The nanobody in this example covered a patch of a NUDIX hydrolase from unclassified Candidatus Saccharibacteria, where short helices and loops led into an acidic and aromatic strand. All structures and outcomes here were predicted by computation, and none was measured in an assay.

Target: MPFTKLSPEDIRRHKGTSFTGVTTVFWCYDDSCRLFLAKRSKNARDEHGRWDPGAGGLKHGQTLEDNVRRELEEEYGVEPLRLEFIGYRDVFRELDDGTPTHWLAMDFAAKIDPLKLRINESDIFDDFGWFSLDKLPSPLHSQIDPFLRLHGDKLKTIMLNV

Starting nanobody: EVQLVESGGGLVQAGGSLGLSCSASGLVFSSWKMGWYRQAPGKQREFVARIDFKGITDYADTVKGRFTISRDNAKNTVYLQMNSLKPEDTAVYYCSSSIIGLPEYWGQGTLVTVSS

Folding the sequences together gives this model.
Amino acid sequence: MPFTKLSPEDIRRHKGTSFTGVTTVFWCYDDSCRLFLAKRSKNARDEHGRWDPGAGGLKHGQTLEDNVRRELEEEYGVEPLRLEFIGYRDVFRELDDGTPTHWLAMDFAAKIDPLKLRINESDIFDDFGWFSLDKLPSPLHSQIDPFLRLHGDKLKTIMLNV
Amino acid sequence: EVQLVESGGGLVQAGGSLGLSCSASGLVFSSWKMGWYRQAPGKQREFVARIDFKGITDYADTVKGRFTISRDNAKNTVYLQMNSLKPEDTAVYYCSSSIIGLPEYWGQGTLVTVSS
Repeated sequence: MPFTKLSPEDIRRHKGTSFTGVTTVFWCYDDSCRLFLAKRSKNARDEHGRWDPGAGGLKHGQTLEDNVRRELEEEYGVEPLRLEFIGYRDVFRELDDGTPTHWLAMDFAAKIDPLKLRINESDIFDDFGWFSLDKLPSPLHSQIDPFLRLHGDKLKTIMLNV
Repeated sequence: EVQLVESGGGLVQAGGSLGLSCSASGLVFSSWKMGWYRQAPGKQREFVARIDFKGITDYADTVKGRFTISRDNAKNTVYLQMNSLKPEDTAVYYCSSSIIGLPEYWGQGTLVTVSS
């Protein structure tokens, strides 16, 4: 059977299903040790009504840091004052039809200035906020507790080195 | 460096109307929730109205139907139109800005006095 070349649309369908996807996750924080989180609207892909950090799939040809900086500019209109890799997570989930998915989430801490932040993706989010780690909003995205168990201490250390 | 400057306060008779405005600088205005609070003498500051970045509004029960909050992102200005004023509306009115739901920055306040 000849090898069929995938279209960009087919590649998007296969990411995380036919081959492991890679996404960058950016945990934005400020000088007051608060995290910036966004509440997902009904127009978001999933996890509606839940509070979530910023994330975006790794584009072919971009480094992890380039991908985070591009996503920060696109979503929030900002350059990070600091950008630091925290660690990675294996994320195993399912599509609605039961198809198993696997994503590598590459977690970054990104220091930003709240006064320069611009909300560019307003239709997929209902609300935004800055939260201290001991007063996170409810309900959270399903993957936040696993992240905090694995990397929470490192994130806290990074945030305190403002 | 964040500055919120209220204007439009004054003396008005019960049943009258008054419009307040608040000019904002030092923040990306279109992305902030803007709000109005008020404080009557001897009382705690209380919520009046809020408008988010999508233009969705929220009001205290005591002012619903009488007050309207609006924003003009091109002028970095939030407004409070107050109709059917009552002596109980007498207070210093404060402009606020927030990202979370609680005010982070405040203006100096403008006095509204409603006489009977």

Residues are numbered sequentially along each chain, without an antibody numbering scheme. The binder's CDR1 lay along the target's Leu115 to Ile119, CDR2 reached toward Ser122 and the start of the Asp126 to Phe131 strand, and CDR3 met that strand's far end and Arg34. Each step edited the binder and was compared with the working design, the best found up to then.

## Step 1: Lys54Val

Lys54Val, in CDR2, ranked far lower. The lysine had formed a salt bridge with the target's Asp126 and hydrogen bonds to the backbone of Ser122 and Phe125. Valine's short hydrocarbon side chain could supply neither, which probably explained why the variant could not be placed reliably.

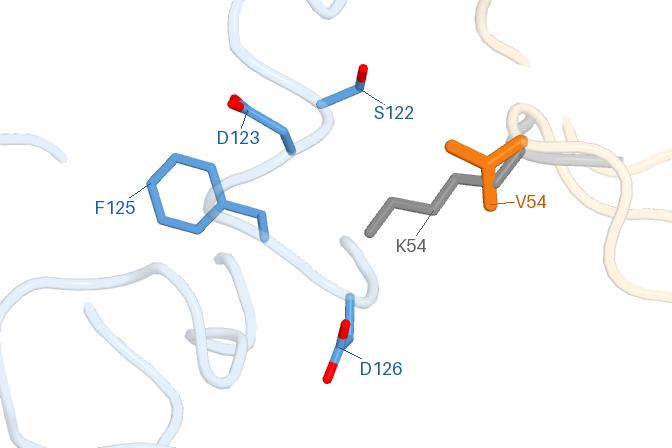
Lys54Val laid onto the earlier pose near target Ser122, Phe125 and Asp126, with the old side chain gray, the new one orange and target residues blue. Each close-up shows one of several predicted models, with close polar atoms joined by dashes; the discussion ignores those that don't recur across predictions.

## Step 2: Ile100Phe

In CDR3, Ile100Phe was predicted to be neutral. Isoleucine had rested against the target's Trp130, whereas phenylalanine touched Gly129 and Phe131. One nonpolar contact apparently substituted for another, and the working design kept isoleucine.

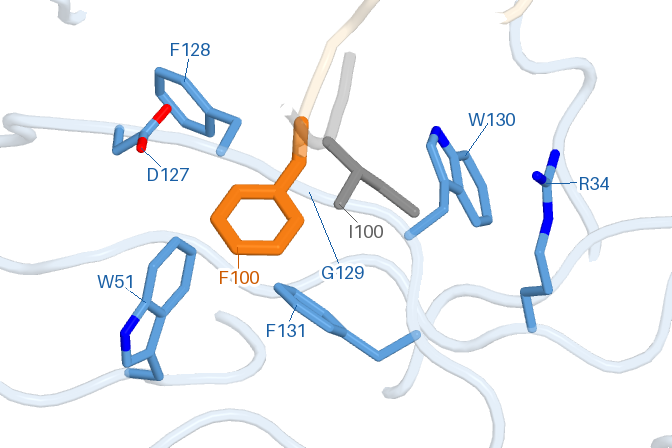
Ile100Phe beside target Gly129, Trp130 and Phe131.

## Step 3: Phe53Lys

With Phe53Lys, the modelled interface deteriorated sharply. This CDR2 ring had nestled among the target's Ile119, Ser122, Asp126, Asp127 and Phe128, and the lysine variant found no dependable pose. Despite the nearby aspartates, a flexible charged chain seemed a poor substitute for a broad nonpolar face.

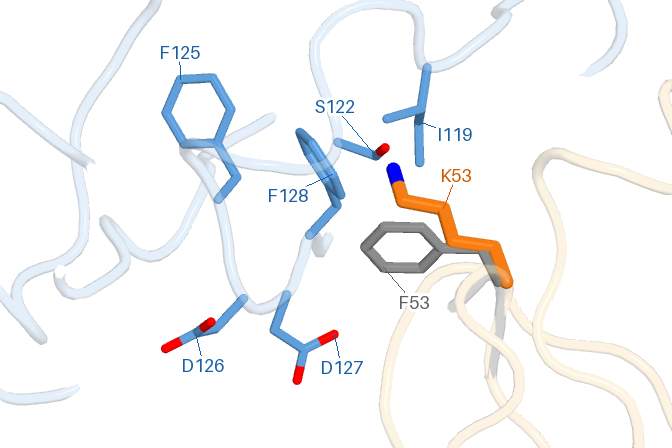
Phe53Lys laid onto the earlier pose among target Ile119, Asp126, Asp127 and Phe128.

## Step 4: Ser31Trp

Ser31Trp, in CDR1, made the design much less likely to bind, by the model. Serine had sat against the target's Ile119 and hydrogen-bonded to its backbone. So close an approach probably left little room for an indole ring, and no convincing complex emerged.

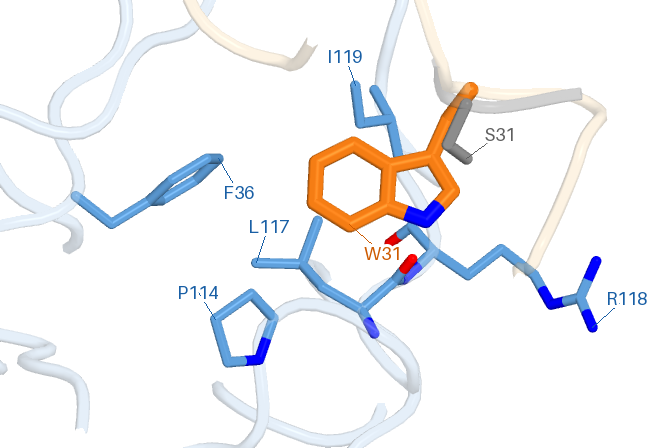
Ser31Trp laid onto the earlier pose near target Leu117, Arg118 and Ile119.

## Step 5: Lys54Asn and Ile100Tyr

Together, Lys54Asn and Ile100Tyr ranked far worse, and the binder's position became uncertain. Asparagine lacked the charge to pair with the target's Asp126, while tyrosine put a polar-tipped ring where isoleucine had met Trp130. Steps 1 and 2 made the lost lysine the likelier cause, though neither edit was tested alone.

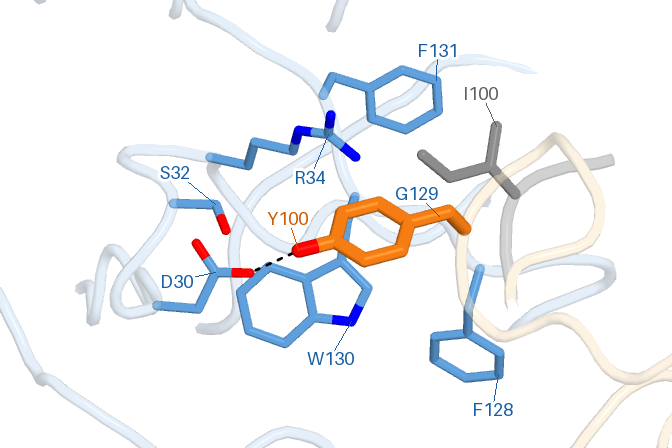
Ile100Tyr near target Arg34, Trp130 and Phe131.

## Step 6: Asp52Glu and Ile100Arg

The pair Asp52Glu and Ile100Arg ranked lower. Asp52, in CDR2, had only grazed the target's Asp126, and Ile100 had leaned on Trp130. Glutamate may have brought like charges closer, or arginine may have suited the aromatic strand poorly, but without a trustworthy pose the contacts could not decide.

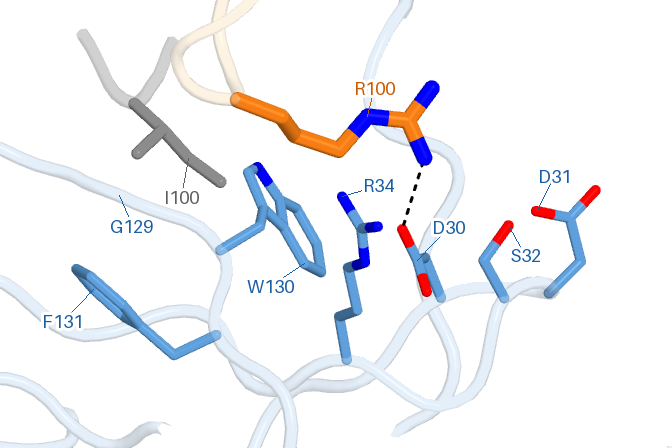
Ile100Arg near target Asp30, Arg34 and Trp130.

## Step 7: Ile99Lys

Ile99Lys, in CDR3, was predicted to be strongly deleterious. Isoleucine had covered the target's Gly129 and Trp130, and with lysine the model could not settle on an arrangement. Pressing a charge against that nonpolar surface would probably cost hydration without providing a partner.

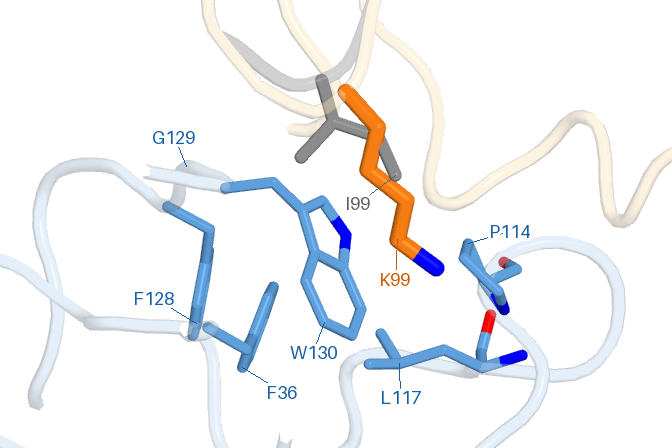
Ile99Lys laid onto the earlier pose near target Phe128, Gly129 and Trp130.

## Step 8: Val28Asp and Phe53Tyr

Combining Val28Asp with Phe53Tyr produced a far lower ranking and an unreliable pose. Val28, in CDR1, had lain along the target's Lys116, Leu117 and Arg118, while Phe53 had filled the space by Ile119 and Phe128. Both edits added polarity to packed positions, so either could have been responsible.

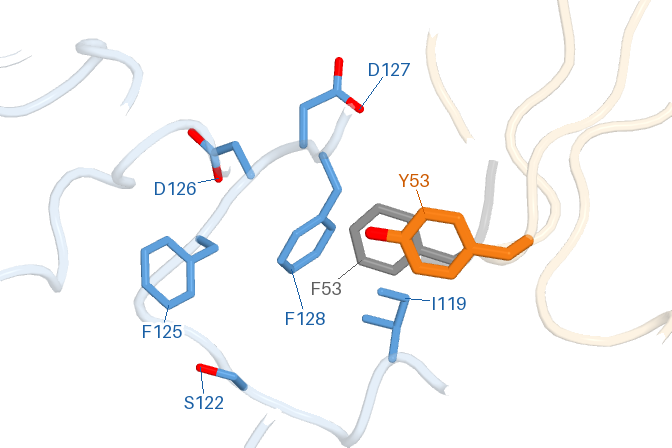
Phe53Tyr among target Ile119, Ser122, Asp126 and Phe128.

## Step 9: Val28Phe

Val28Phe ranked far higher and entered the working design. Where valine had touched the target's Lys116 through Arg118, phenylalanine lay against Arg118 and made a backbone-to-backbone hydrogen bond with Leu115.

Contacts shifted elsewhere too. The binder's Ile99 moved from target Gly129 to Phe128, and Ile100 gained contact with Phe131 and a backbone hydrogen bond with Trp130. Binder Ser31 stopped packing against Ile119, and Lys54 lost its bond to Ser122. The gain may therefore have reflected a reseating of the whole binder more than the ring itself.

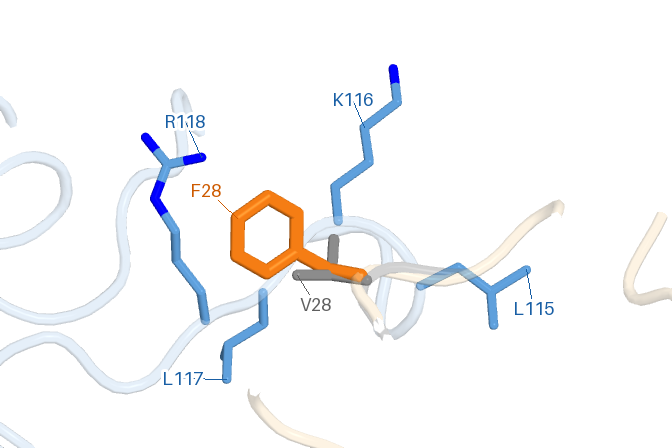
Val28Phe beside target Leu115, Lys116, Leu117 and Arg118.

## Step 10: Ile100Leu

The modelled interface deteriorated greatly with Ile100Leu. Isoleucine had touched the target's Gly129 and Phe131 while its backbone bonded to Trp130; leucine gave no credible pose. The contacts did not explain why an isomer fared so poorly when phenylalanine had been tolerated in the earlier design.

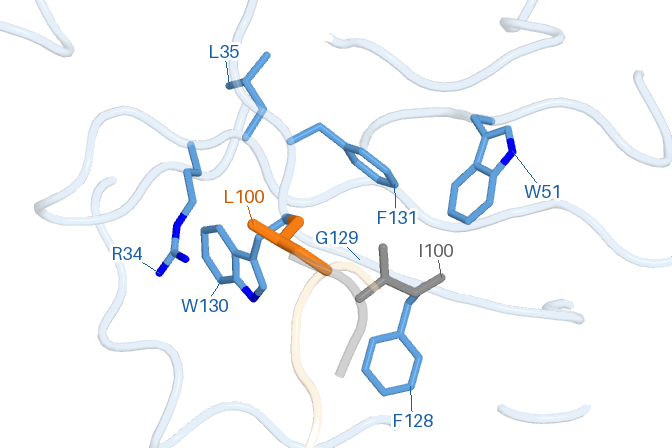
Ile100Leu near target Gly129, Trp130 and Phe131.

## Step 11: Ile99Phe and Leu102Trp

Ile99Phe and Leu102Trp, both in CDR3, jointly ranked much worse. Ile99 had met the target's Phe128, and Leu102 had fitted against Pro114 and Trp130. The larger rings may have crowded this region, but the doubtful pose could not show which edit mattered.

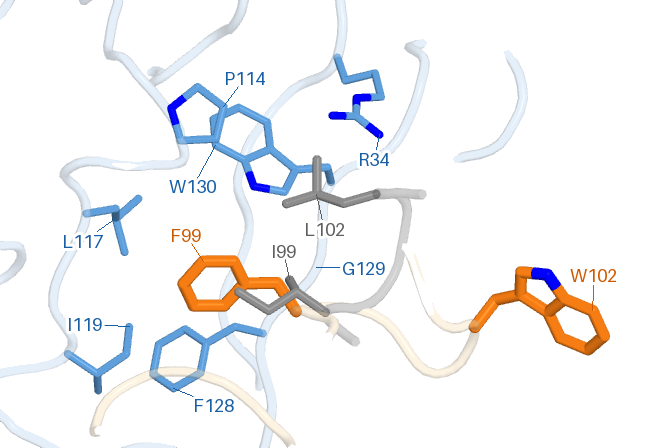
Ile99Phe and Leu102Trp near target Pro114, Phe128 and Trp130.

## Step 12: Phe28Tyr and Ser31Lys

Phe28Tyr with Ser31Lys left the design far less likely to bind, by the model. Tyrosine touched the target's Lys116 and Arg118 but lacked the backbone bond to Leu115. Lysine replaced serine's bond to Ile119 with bonds to the backbone of Pro114 and Leu117, also leaning on Leu117, while the binder's Leu102 lost Pro114. The new hydrogen bonds apparently did not offset the disruption, which could have come from either edit.

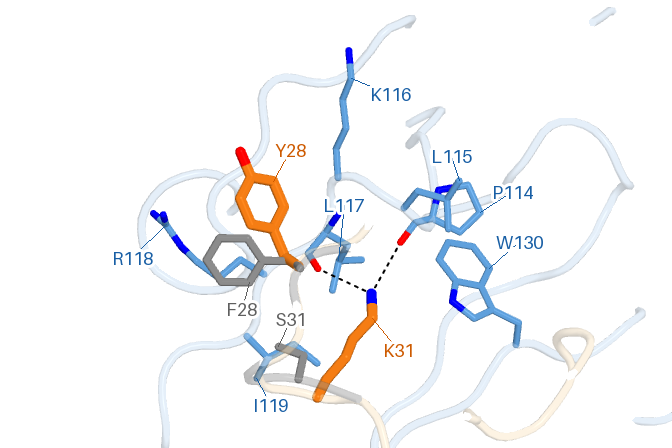
Phe28Tyr and Ser31Lys along target Pro114 to Ile119.

## Step 13: Ser31Ala

Ser31Ala was predicted to be beneficial and was carried forward. Serine's hydrogen bond to the backbone of the target's Ile119 gave way to nonpolar contact with the same residue. A methyl group plausibly suited this tight spot because it fitted without a hydroxyl that had to shed water.

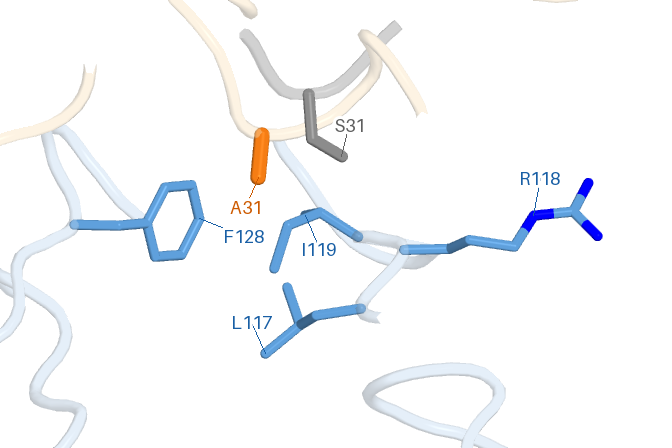
Ser31Ala beside target Leu117, Ile119 and Phe128.

## Step 14: Gly101Ala

Gly101Ala, in CDR3, ranked far lower. The glycine backbone had hydrogen-bonded to the target's Arg34, and the alanine variant could not be docked with confidence. Glycine can adopt backbone angles that are unfavorable for other residues, and the loop may have depended on that freedom.

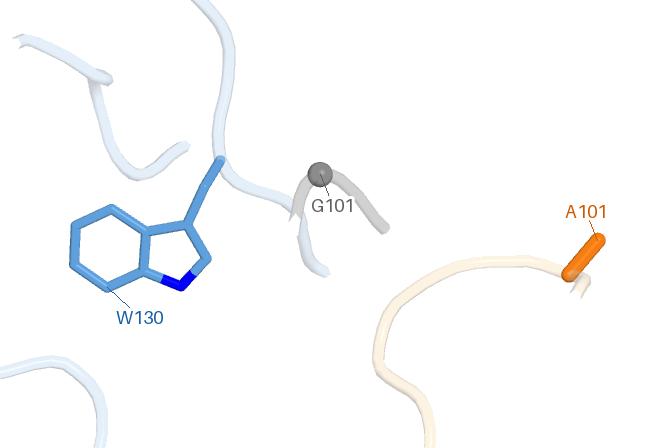
Gly101Ala laid onto the earlier pose near target Trp130.

## Step 15: Phe28Met

Phe28Met left the ranking essentially unchanged, so phenylalanine stayed. In the current working design, the ring touched the target's Lys116 and Arg118, without a steady bond to Leu115. Methionine kept those contacts, added Leu117 and restored the backbone bond, while the binder's Phe53 gained contact with Ile119. Position 28 thus seemed not to require a ring.

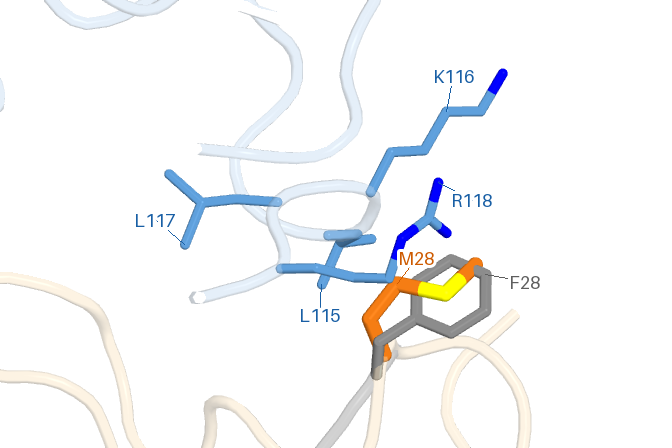
Phe28Met beside target Leu115, Lys116, Leu117 and Arg118.

## Step 16: Leu27Ile and Ile99Asp

Leu27Ile and Ile99Asp together were predicted to be highly deleterious, leaving the pose unresolved. Leu27, in CDR1, had contacted the target's Leu115, and Ile99 had lain against Phe128 and Trp130. A charge against those rings was the likelier problem, echoing step 7, although the altered branching at position 27 could have contributed.

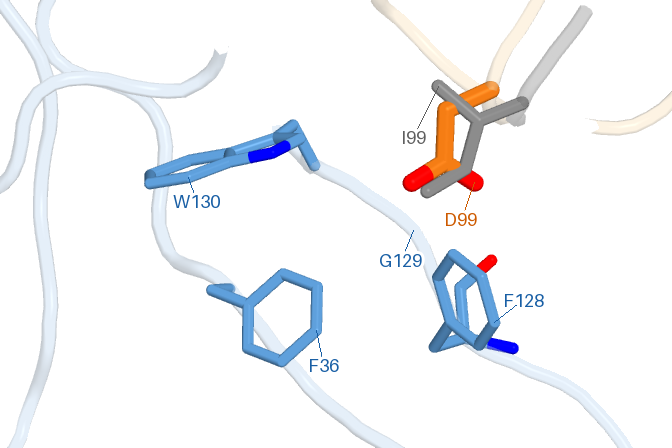
Ile99Asp near target Phe128, Gly129 and Trp130.

## Step 17: Phe28Val and Asp52Asn

Phe28Val with Asp52Asn ranked better, and both joined the working design. Valine kept phenylalanine's contacts with the target's Lys116 and Arg118, and added Leu117 and the backbone bond to Leu115. The binder's Phe53 also picked up Ile119. Neither residue at position 52 touched the target steadily. Removing a negative charge near the target's Asp126 may have helped, but the edits were not separated.

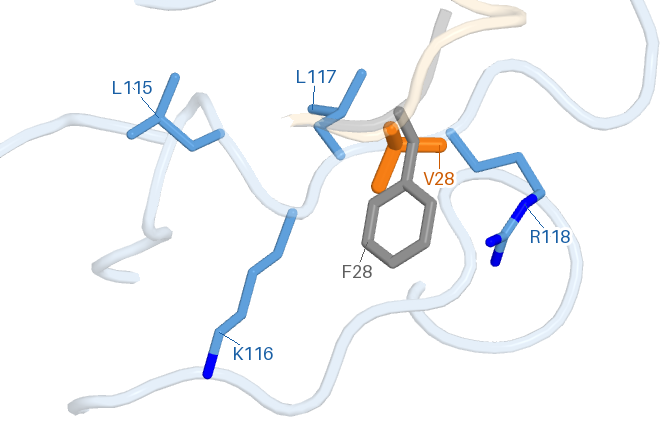
Phe28Val beside target Leu115, Lys116, Leu117 and Arg118.

## The final design and the target's preferences

The design from step 17 was the best overall, ranking far above the start with a confidently predicted interface. Because position 28 had returned to valine, it differed only by Ser31Ala and Asp52Asn.

Final nanobody: EVQLVESGGGLVQAGGSLGLSCSASGLVFSAWKMGWYRQAPGKQREFVARINFKGITDYADTVKGRFTISRDNAKNTVYLQMNSLKPEDTAVYYCSSSIIGLPEYWGQGTLVTVSS

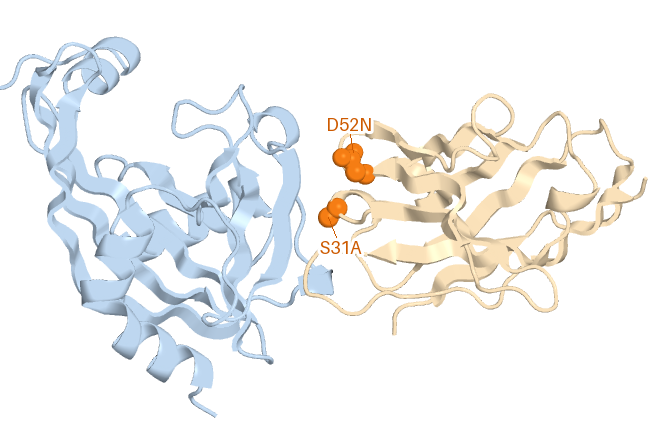
The final complex, with the target pale blue, the binder pale orange and the side chains that differ from the start as orange spheres.

The predictions favored a largely nonpolar interface, secured by backbone hydrogen bonds and a salt bridge. The binder's Val2, Trp32 and Tyr105 gathered around the target's Leu115. Along the adjoining loop, position 28 accepted valine, phenylalanine or methionine depending on context, and position 31 did best with a small alanine against Ile119. In CDR2, the model favored phenylalanine at 53 and lysine at 54 to pair with the target's Asp126, with neutral asparagine at 52 a less certain preference. In CDR3, it favored isoleucines at 99 and 100 along the target's aromatic strand and glycine at 101 by Arg34, with Leu102 retained against Pro114 and Trp130.

The predictions argued against bulk at binder position 31, charge at 53 or 99, loss of the lysine at 54, and even the modest changes to leucine at 100 or alanine at 101.